Researcher: The target is a protein adenylyltransferase from Methanocorpusculaceae, or possibly one domain of it: MSIRQTVLETLEHEYPYLQERFGLVQLRLFGSVSRGEDSEESDIDLLYIFKPEYETYQNLFALHEYLTELFGRKVDLVSEEWSGERFLSVVLQDAVTCSAGGMA

The starting design is an 86-residue minibinder: SREELKRLLEEDLEAGFDEIERIVREVFPDEPEVLEMVREFREALRRGERIPKHPIPALSPEEDEALDDVKYALNHAPNVYLRRLR

Where does it sit?

Modeller: It covers a target helix bearing Tyr57, Leu60, Phe61 and His64, a strand from Val75 to Ser79, and the stretch from Trp82 to Phe87. All structures and outcomes here are computed predictions, so real binding may differ.

Researcher: The first step is E49I+D69K+N75Q. Binder Glu49 pairs backbones with target Tyr57, Asp69 has no steady contact, and Asn75 hydrogen-bonds to target Ser79 and Ser83. Suppose these substitutions were present. Would the binder be poorer?

Modeller: Yes, it is predicted to be far poorer. No reliable pose emerges, so the three effects cannot be separated. The starting design remains the current lead.

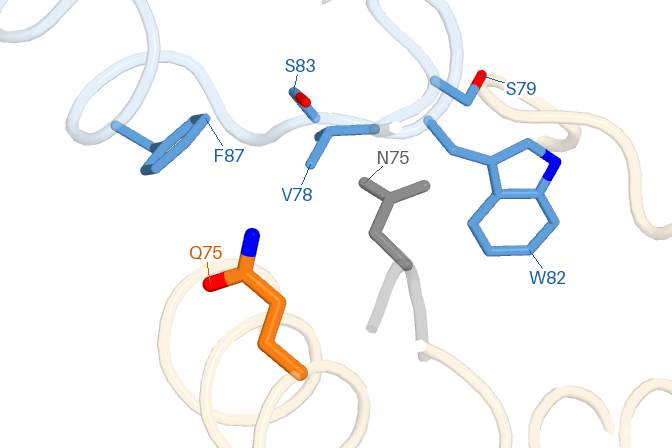
N75Q overlaid on the earlier pose near target Ser79 and Ser83, with the old side chain gray, the new one orange and target residues blue. Each close-up shows one of several predicted models, with close polar atoms joined by dashes; a bond that most other predictions lack is treated as absent in the text.

Researcher: In F41W+N75V+L82V, Asn75 changes along with binder Phe41, which touches target Tyr57 and Trp82, and Leu82, which touches target Phe61 and His64. Does this variant retain less affinity than the current lead?

Modeller: Yes, much less is predicted, and its placement is uncertain. Valine cannot make Asn75's side-chain hydrogen bonds, which may contribute.

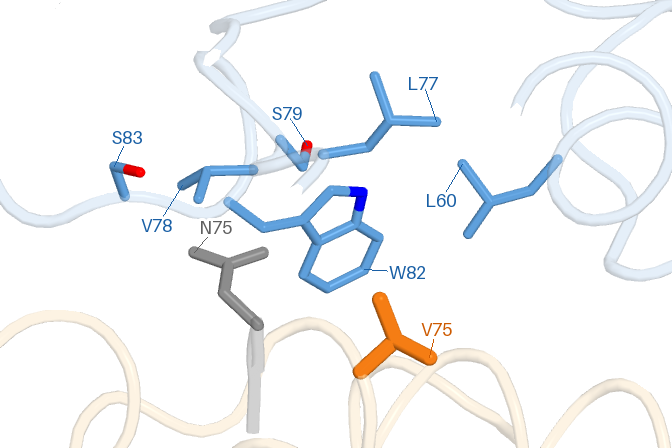
N75V beside target Val78, Ser79 and Ser83.

Researcher: Binder Asp68, in helix 4, rests against target Gly84. Following D68N, how does binding compare?

Modeller: It is predicted to be worse, with no dependable pose. Asparagine keeps the size but removes the charge, so an acid may be useful near target Arg86.

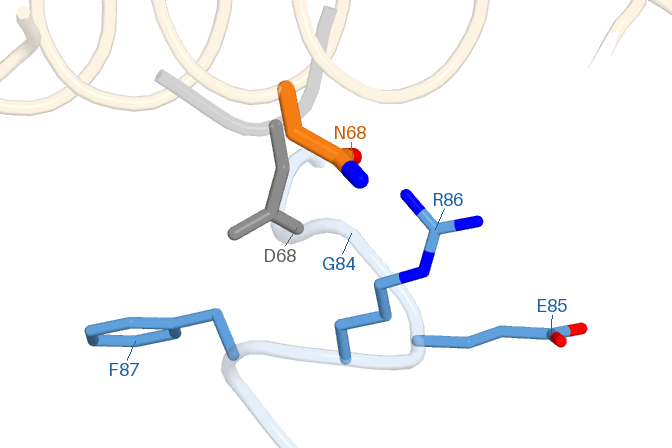
D68N near target Gly84 and Arg86.

Researcher: Binder Ala44, in helix 3, only grazes target Tyr57. Suppose A44L were present. Would the binder be poorer?

Modeller: Yes, poorer in the prediction. Leucine still only brushes Tyr57. Binder Lys6 and His76 gain contacts with target Asp76, but binder Ile51 loses its backbone bond to target Glu55, suggesting that the bulk shifts the fit.

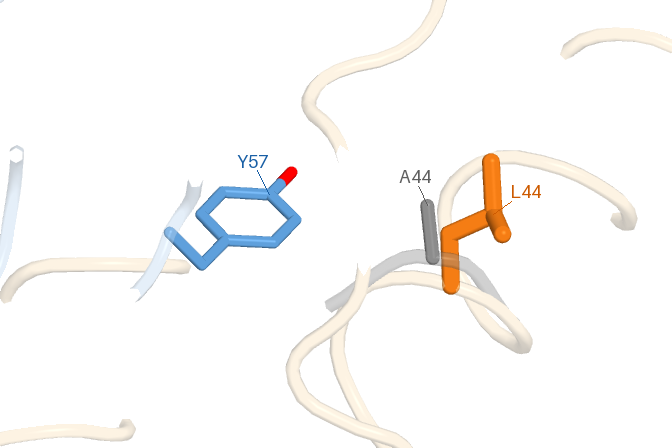
A44L beside target Tyr57.

Researcher: Next is G48P+E65P+K71M. Binder Gly48 skims target Tyr57 and Gln58, Glu65 skims target Arg86, and Lys71 leans on target Trp82. Does the variant retain less affinity?

Modeller: Yes, far less is expected, and no trustworthy pose appears. Prolines could distort both the loop and helix 4, though neither is tested alone.

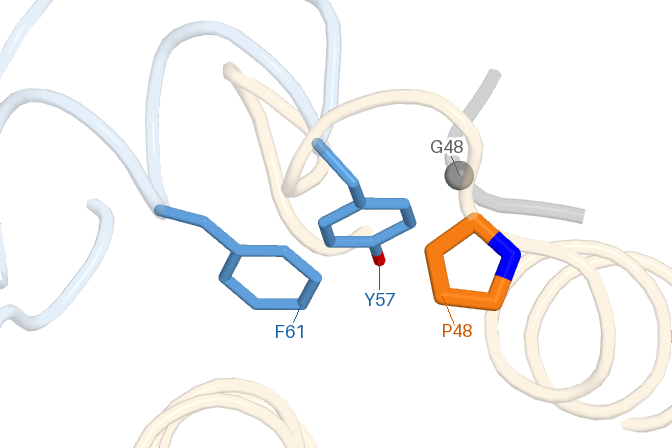
G48P overlaid on the earlier pose near target Tyr57 and Phe61.

Researcher: L45V+E49I+K71R changes binder Leu45, which contacts target Tyr57 and Phe61, along with the backbone-paired Glu49 and Lys71 beside target Trp82. How does binding compare afterwards?

Modeller: It is modelled as far worse. The binder cannot be placed reliably, so contacts offer no explanation.

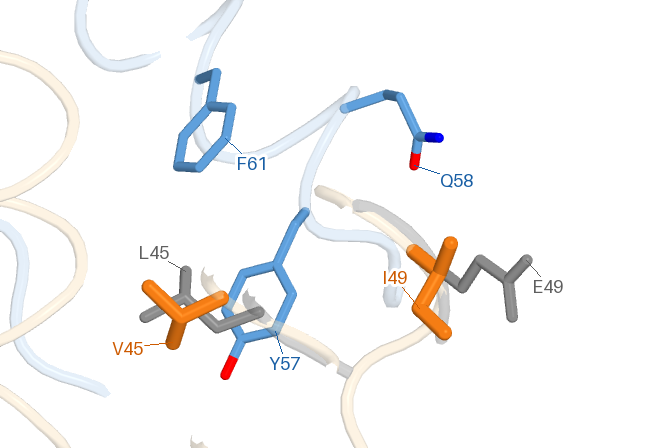
E49I and L45V near target Tyr57, Gln58 and Phe61.

Researcher: Binder Asn79 and Arg83 hydrogen-bond to the target backbone at Leu77 and Val75, Arg83 pairs with target Asp76, and Leu82 lies on the target helix. Suppose N79Y+L82R+R83K were present. Would the binder be poorer?

Modeller: Yes, far poorer by prediction, with no settled pose. Changing both strand-bonding side chains while putting a charge against target Phe61 plausibly disrupts this end of the interface.

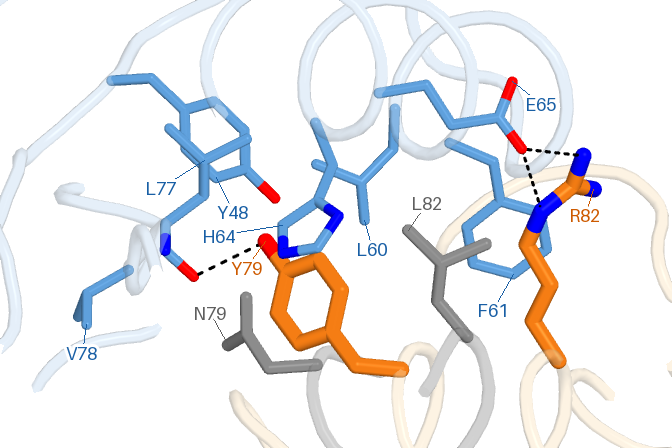
N79Y and L82R near target Phe61, His64 and Leu77.

Researcher: E65R reverses the charge of binder Glu65, at the fringe of target Arg86. Does it retain less affinity?

Modeller: No, predicted affinity is about the same, and the substitution is not kept. Arg65 lies against Arg86 despite their like charges, while binder Lys6 gains a salt bridge to target Asp76. Gains and repulsion may cancel.

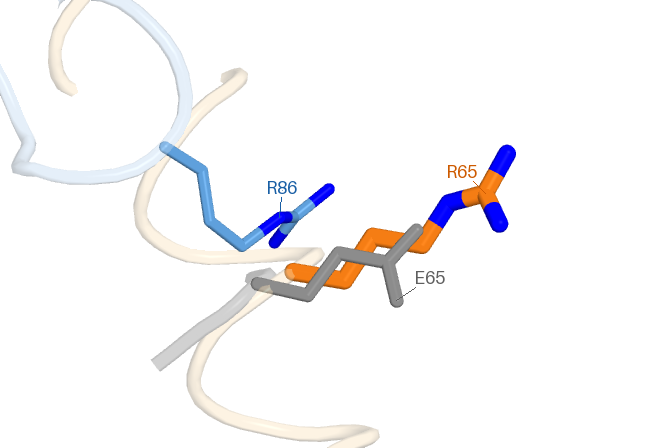
E65R beside target Arg86.

Researcher: Binder Asn79 touches target Asp76 and bonds to the backbone of target Leu77. Following N79S alone, how does binding compare?

Modeller: It is expected to be worse, and the pose becomes uncertain. Serine is probably too short to reach the strand as asparagine does.

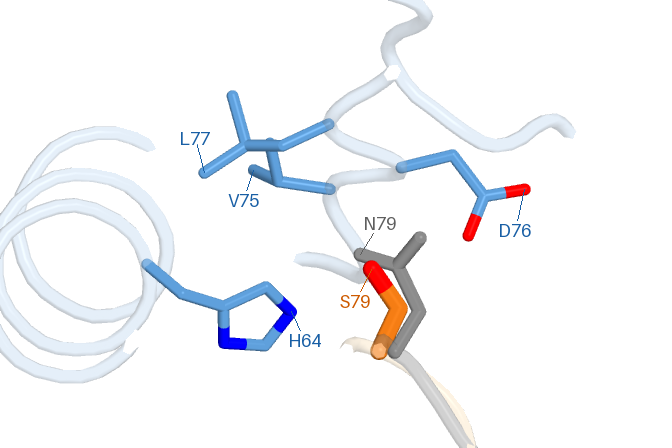
N79S near target Asp76 and Leu77.

Researcher: Binder Leu82, late in helix 4, meets target Phe61 and His64. Suppose L82M were present. Would the binder be poorer?

Modeller: No, a better one is predicted, and it becomes the current lead. Met82 keeps both contacts and also reaches target Leu60. Its shape may suit this patch better than leucine's, although the extra reach need not be the cause.

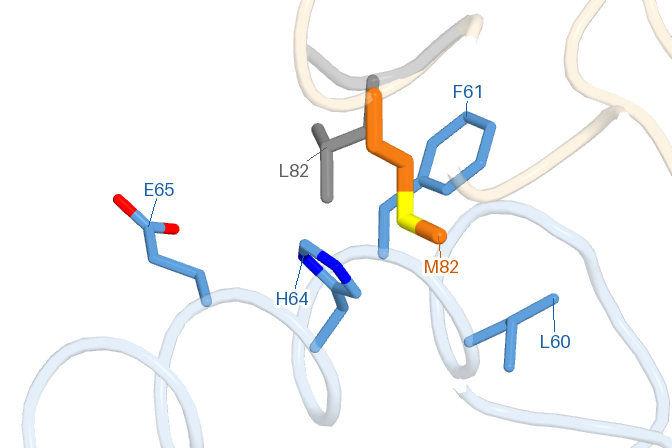
L82M with target Leu60, Phe61 and His64.

Researcher: E49N alters binder Glu49, the loop residue paired with the backbone of target Tyr57. Does it retain less affinity than the current lead?

Modeller: Yes, less is predicted. Asn49 hardly meets Tyr57 and the backbone bond disappears, though binder Lys6 gains a salt bridge to target Asp76. The side chain may influence how the loop sits.

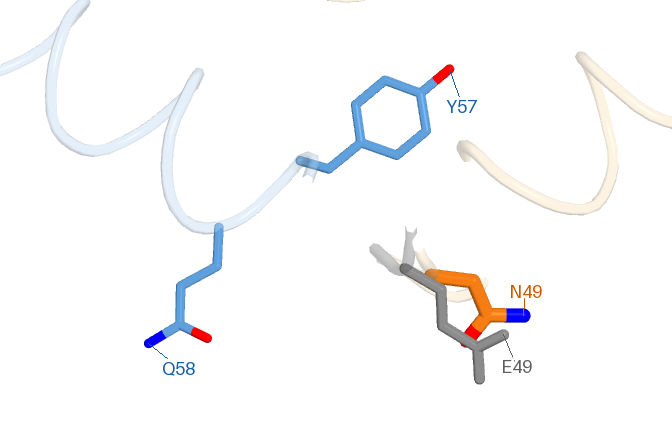
E49N beside target Tyr57 and Gln58.

Researcher: Now F41H+L45I+E65D+D68E. Binder Phe41 touches target Tyr57 and Trp82, and Leu45 touches target Tyr57 and Phe61. In the current lead, Glu65 pairs with target Arg86, and Asp68 bonds to the target backbone at Arg86 and Phe87. How does binding compare after this step?

Modeller: It is modelled as better, and all four carry forward. His41 hydrogen-bonds to Tyr57 and still touches Trp82, while Ile45 keeps only Tyr57. Asp65 retains the salt bridge, and Glu68 bonds to the backbone of target Glu85. Binder Gly48 gains a backbone bond to target Gln58, as binder Pro52 loses its bond to Trp82. The new polar contacts may help, but no single substitution can take the credit.

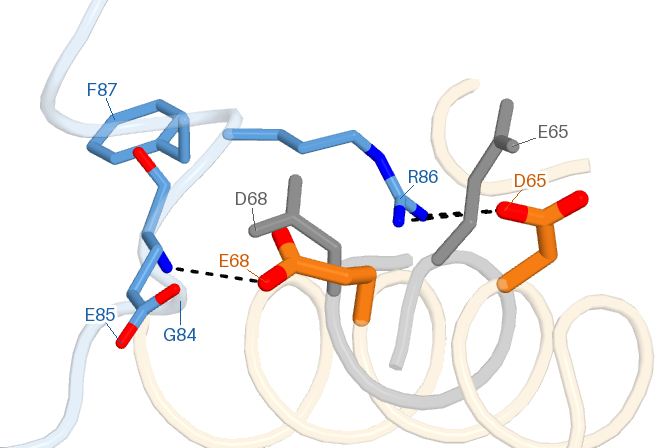
D68E and E65D near target Glu85, Arg86 and Phe87.

Researcher: Binder Met82 now contacts target Phe61, His64 and Glu65. Suppose M82V were present. Would the binder be poorer?

Modeller: No, it is predicted to be better and becomes the current lead. Val82 touches the same residues, so contacts do not explain the gain; perhaps a compact side chain settles more easily. Valine's earlier appearance in a losing combination was a poor guide to its effect here.

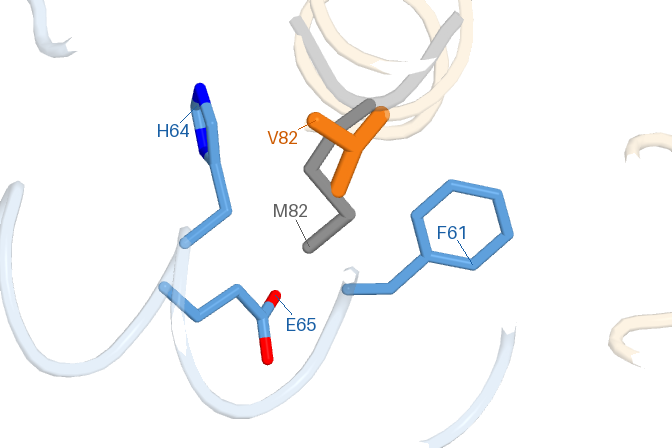
M82V with target Phe61, His64 and Glu65.

Researcher: F28L+H54Y+I56E changes three binder loop residues with no steady target contact. Does the variant retain less affinity?

Modeller: No, it is expected to hold more, and all three are kept. Tyr54 now lies against target Trp82, while Leu28 and Glu56 make no steady contact. Binder Met37 and Lys71 lose their packing on Trp82, and binder Lys53 its salt bridge to target Glu55. The aromatic pairing is a plausible benefit, but it is not isolated.

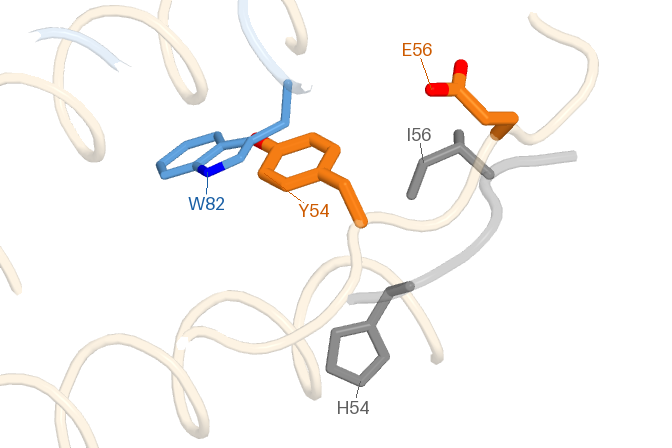
H54Y and I56E with target Trp82.

Researcher: Binder Tyr72 touches target Phe87, Leu74 has no steady contact, and Pro78 sits against target Tyr57 and Leu60. Following Y72M+L74F+P78W, how does binding compare?

Modeller: It is predicted to be far worse. Met72 keeps Phe87, Phe74 grazes target Tyr57 and Trp82, and Trp78 adds target His64 and Leu77. Salt bridges appear elsewhere, but binder Asn75 loses its bond to target Ser83 and its packing on Ser79. The larger rings may push helix 4 out of position.

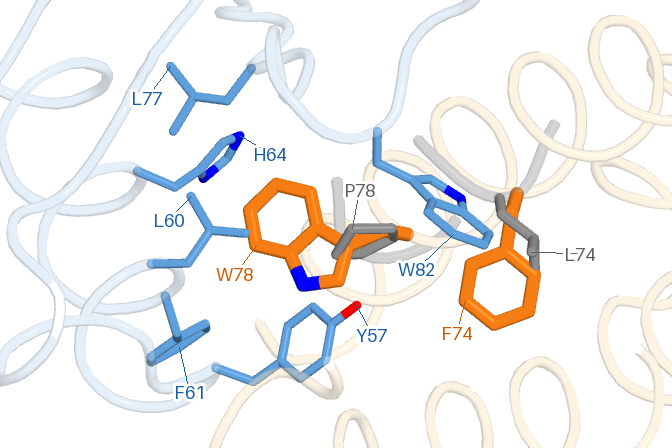
P78W and L74F near target Tyr57, Leu60 and Trp82.

Researcher: Binder Asn75 lies against target Val78 and Ser79, bonding to the Ser79 backbone and to Ser83. Suppose N75Q alone were present. Would the binder be poorer?

Modeller: Yes, poorer as modelled. Gln75 keeps the packing and the backbone bond but loses Ser83. One extra methylene probably stops the amide from serving both partners.

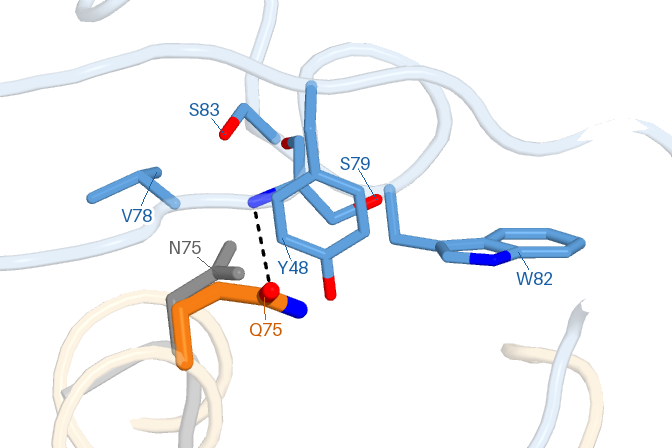
N75Q with target Val78, Ser79 and Ser83.

Researcher: Binder Ile45, in helix 3, rests on target Tyr57. Does I45M retain less affinity?

Modeller: Yes, less is predicted, even though Met45 adds target Phe61 and binder Lys53 regains its salt bridge to target Glu55. The contacts do not account for this; ordering a more flexible side chain may carry a cost.

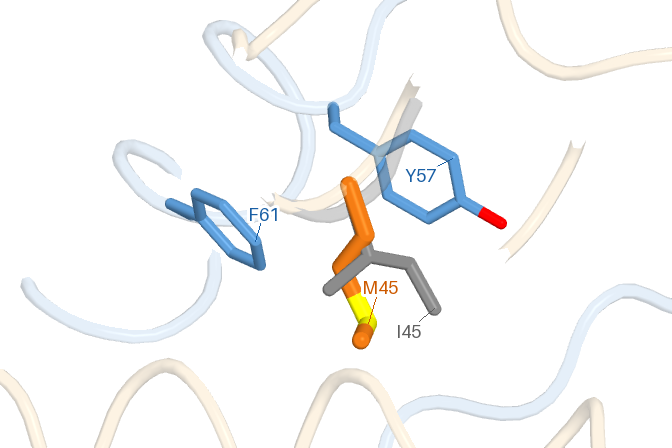
I45M beside target Tyr57 and Phe61.

Researcher: A44G+I45M+E49N+N75G changes three binder residues that contact target Tyr57, plus Asn75 with its bonds to target Ser79 and Ser83. How does binding compare afterwards?

Modeller: It is computed to be far worse. Both glycines make only glancing contact, and position 75 loses its hydrogen bonds. Met45 again reaches target Phe61. Asn49 keeps its backbone bond here, so asparagine does not always break it. Lost side chains and glycine's tendency to loosen helices probably contribute.

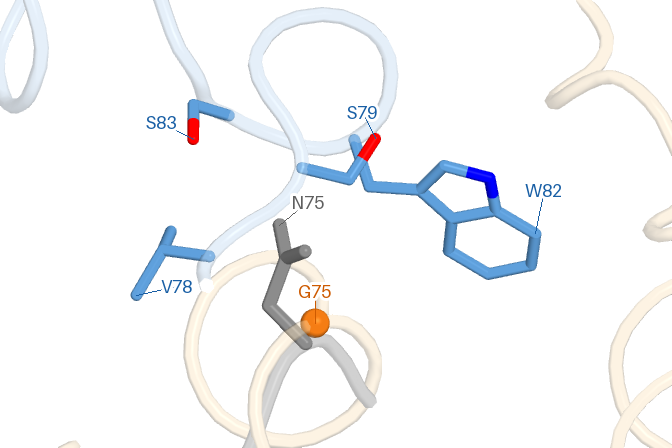
N75G near target Val78, Ser79 and Ser83.

Researcher: Binder Lys71 now only skirts target Trp82 through Gly84, Asn75 holds the two target serines, and Arg83 bonds to target Val75 and Asp76. Suppose K71F+N75Q+R83K were present. Would the binder be poorer?

Modeller: Yes, far poorer in the prediction, with no reliable pose. N75Q is already unfavorable alone, and lysine may not reproduce arginine's combined backbone bond and salt bridge.

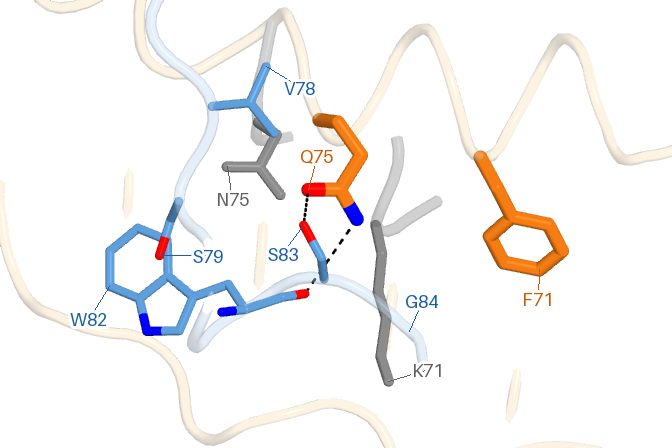
N75Q and K71F near target Ser79, Trp82 and Ser83.

Researcher: Which design is best overall?

Modeller: The one carrying F28L+F41H+L45I+H54Y+I56E+E65D+D68E+L82V. It has a confidently modelled interface and is predicted to bind far better than the start. Its sequence is: SREELKRLLEEDLEAGFDEIERIVREVLPDEPEVLEMVREHREAIRRGERIPKYPEPALSPEEDDALEDVKYALNHAPNVYVRRLR

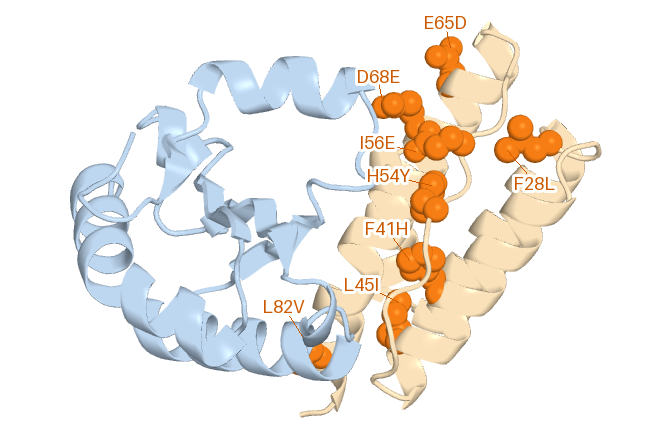
The final complex, with the target pale blue, the binder pale orange and side chains that differ from the start as orange spheres.

Researcher: What does this target want from a binder?

Modeller: The predictions favor precisely sized polar side chains along the target strand: binder Asn75 for target Ser79 and Ser83, Asn79 for target Leu77, and Arg83 for target Val75 and Asp76. Single substitutions support both asparagines, whereas Arg83 changes only in combinations.

Against the target helix, they favor compact side chains at binder Ala44, Ile45, Pro78 and Val82, with the binder loop at Gly48, Glu49 and Ile51 pairing backbone to backbone. Binder His41, Tyr54, Tyr72 and Tyr81 meet target Tyr57, Trp82, Phe87 and Phe61 respectively, though their separate contributions are untested. Binder acids surround target Arg86, and the charge seems to matter more at position 68 than at 65.

The predictions argue against resizing the two asparagines, replacing Glu49, or putting longer side chains at 44 or 45. Less directly, they disfavor large rings at 74 and 78 and new prolines or glycines in the interface helices, even when a variant gains contacts elsewhere.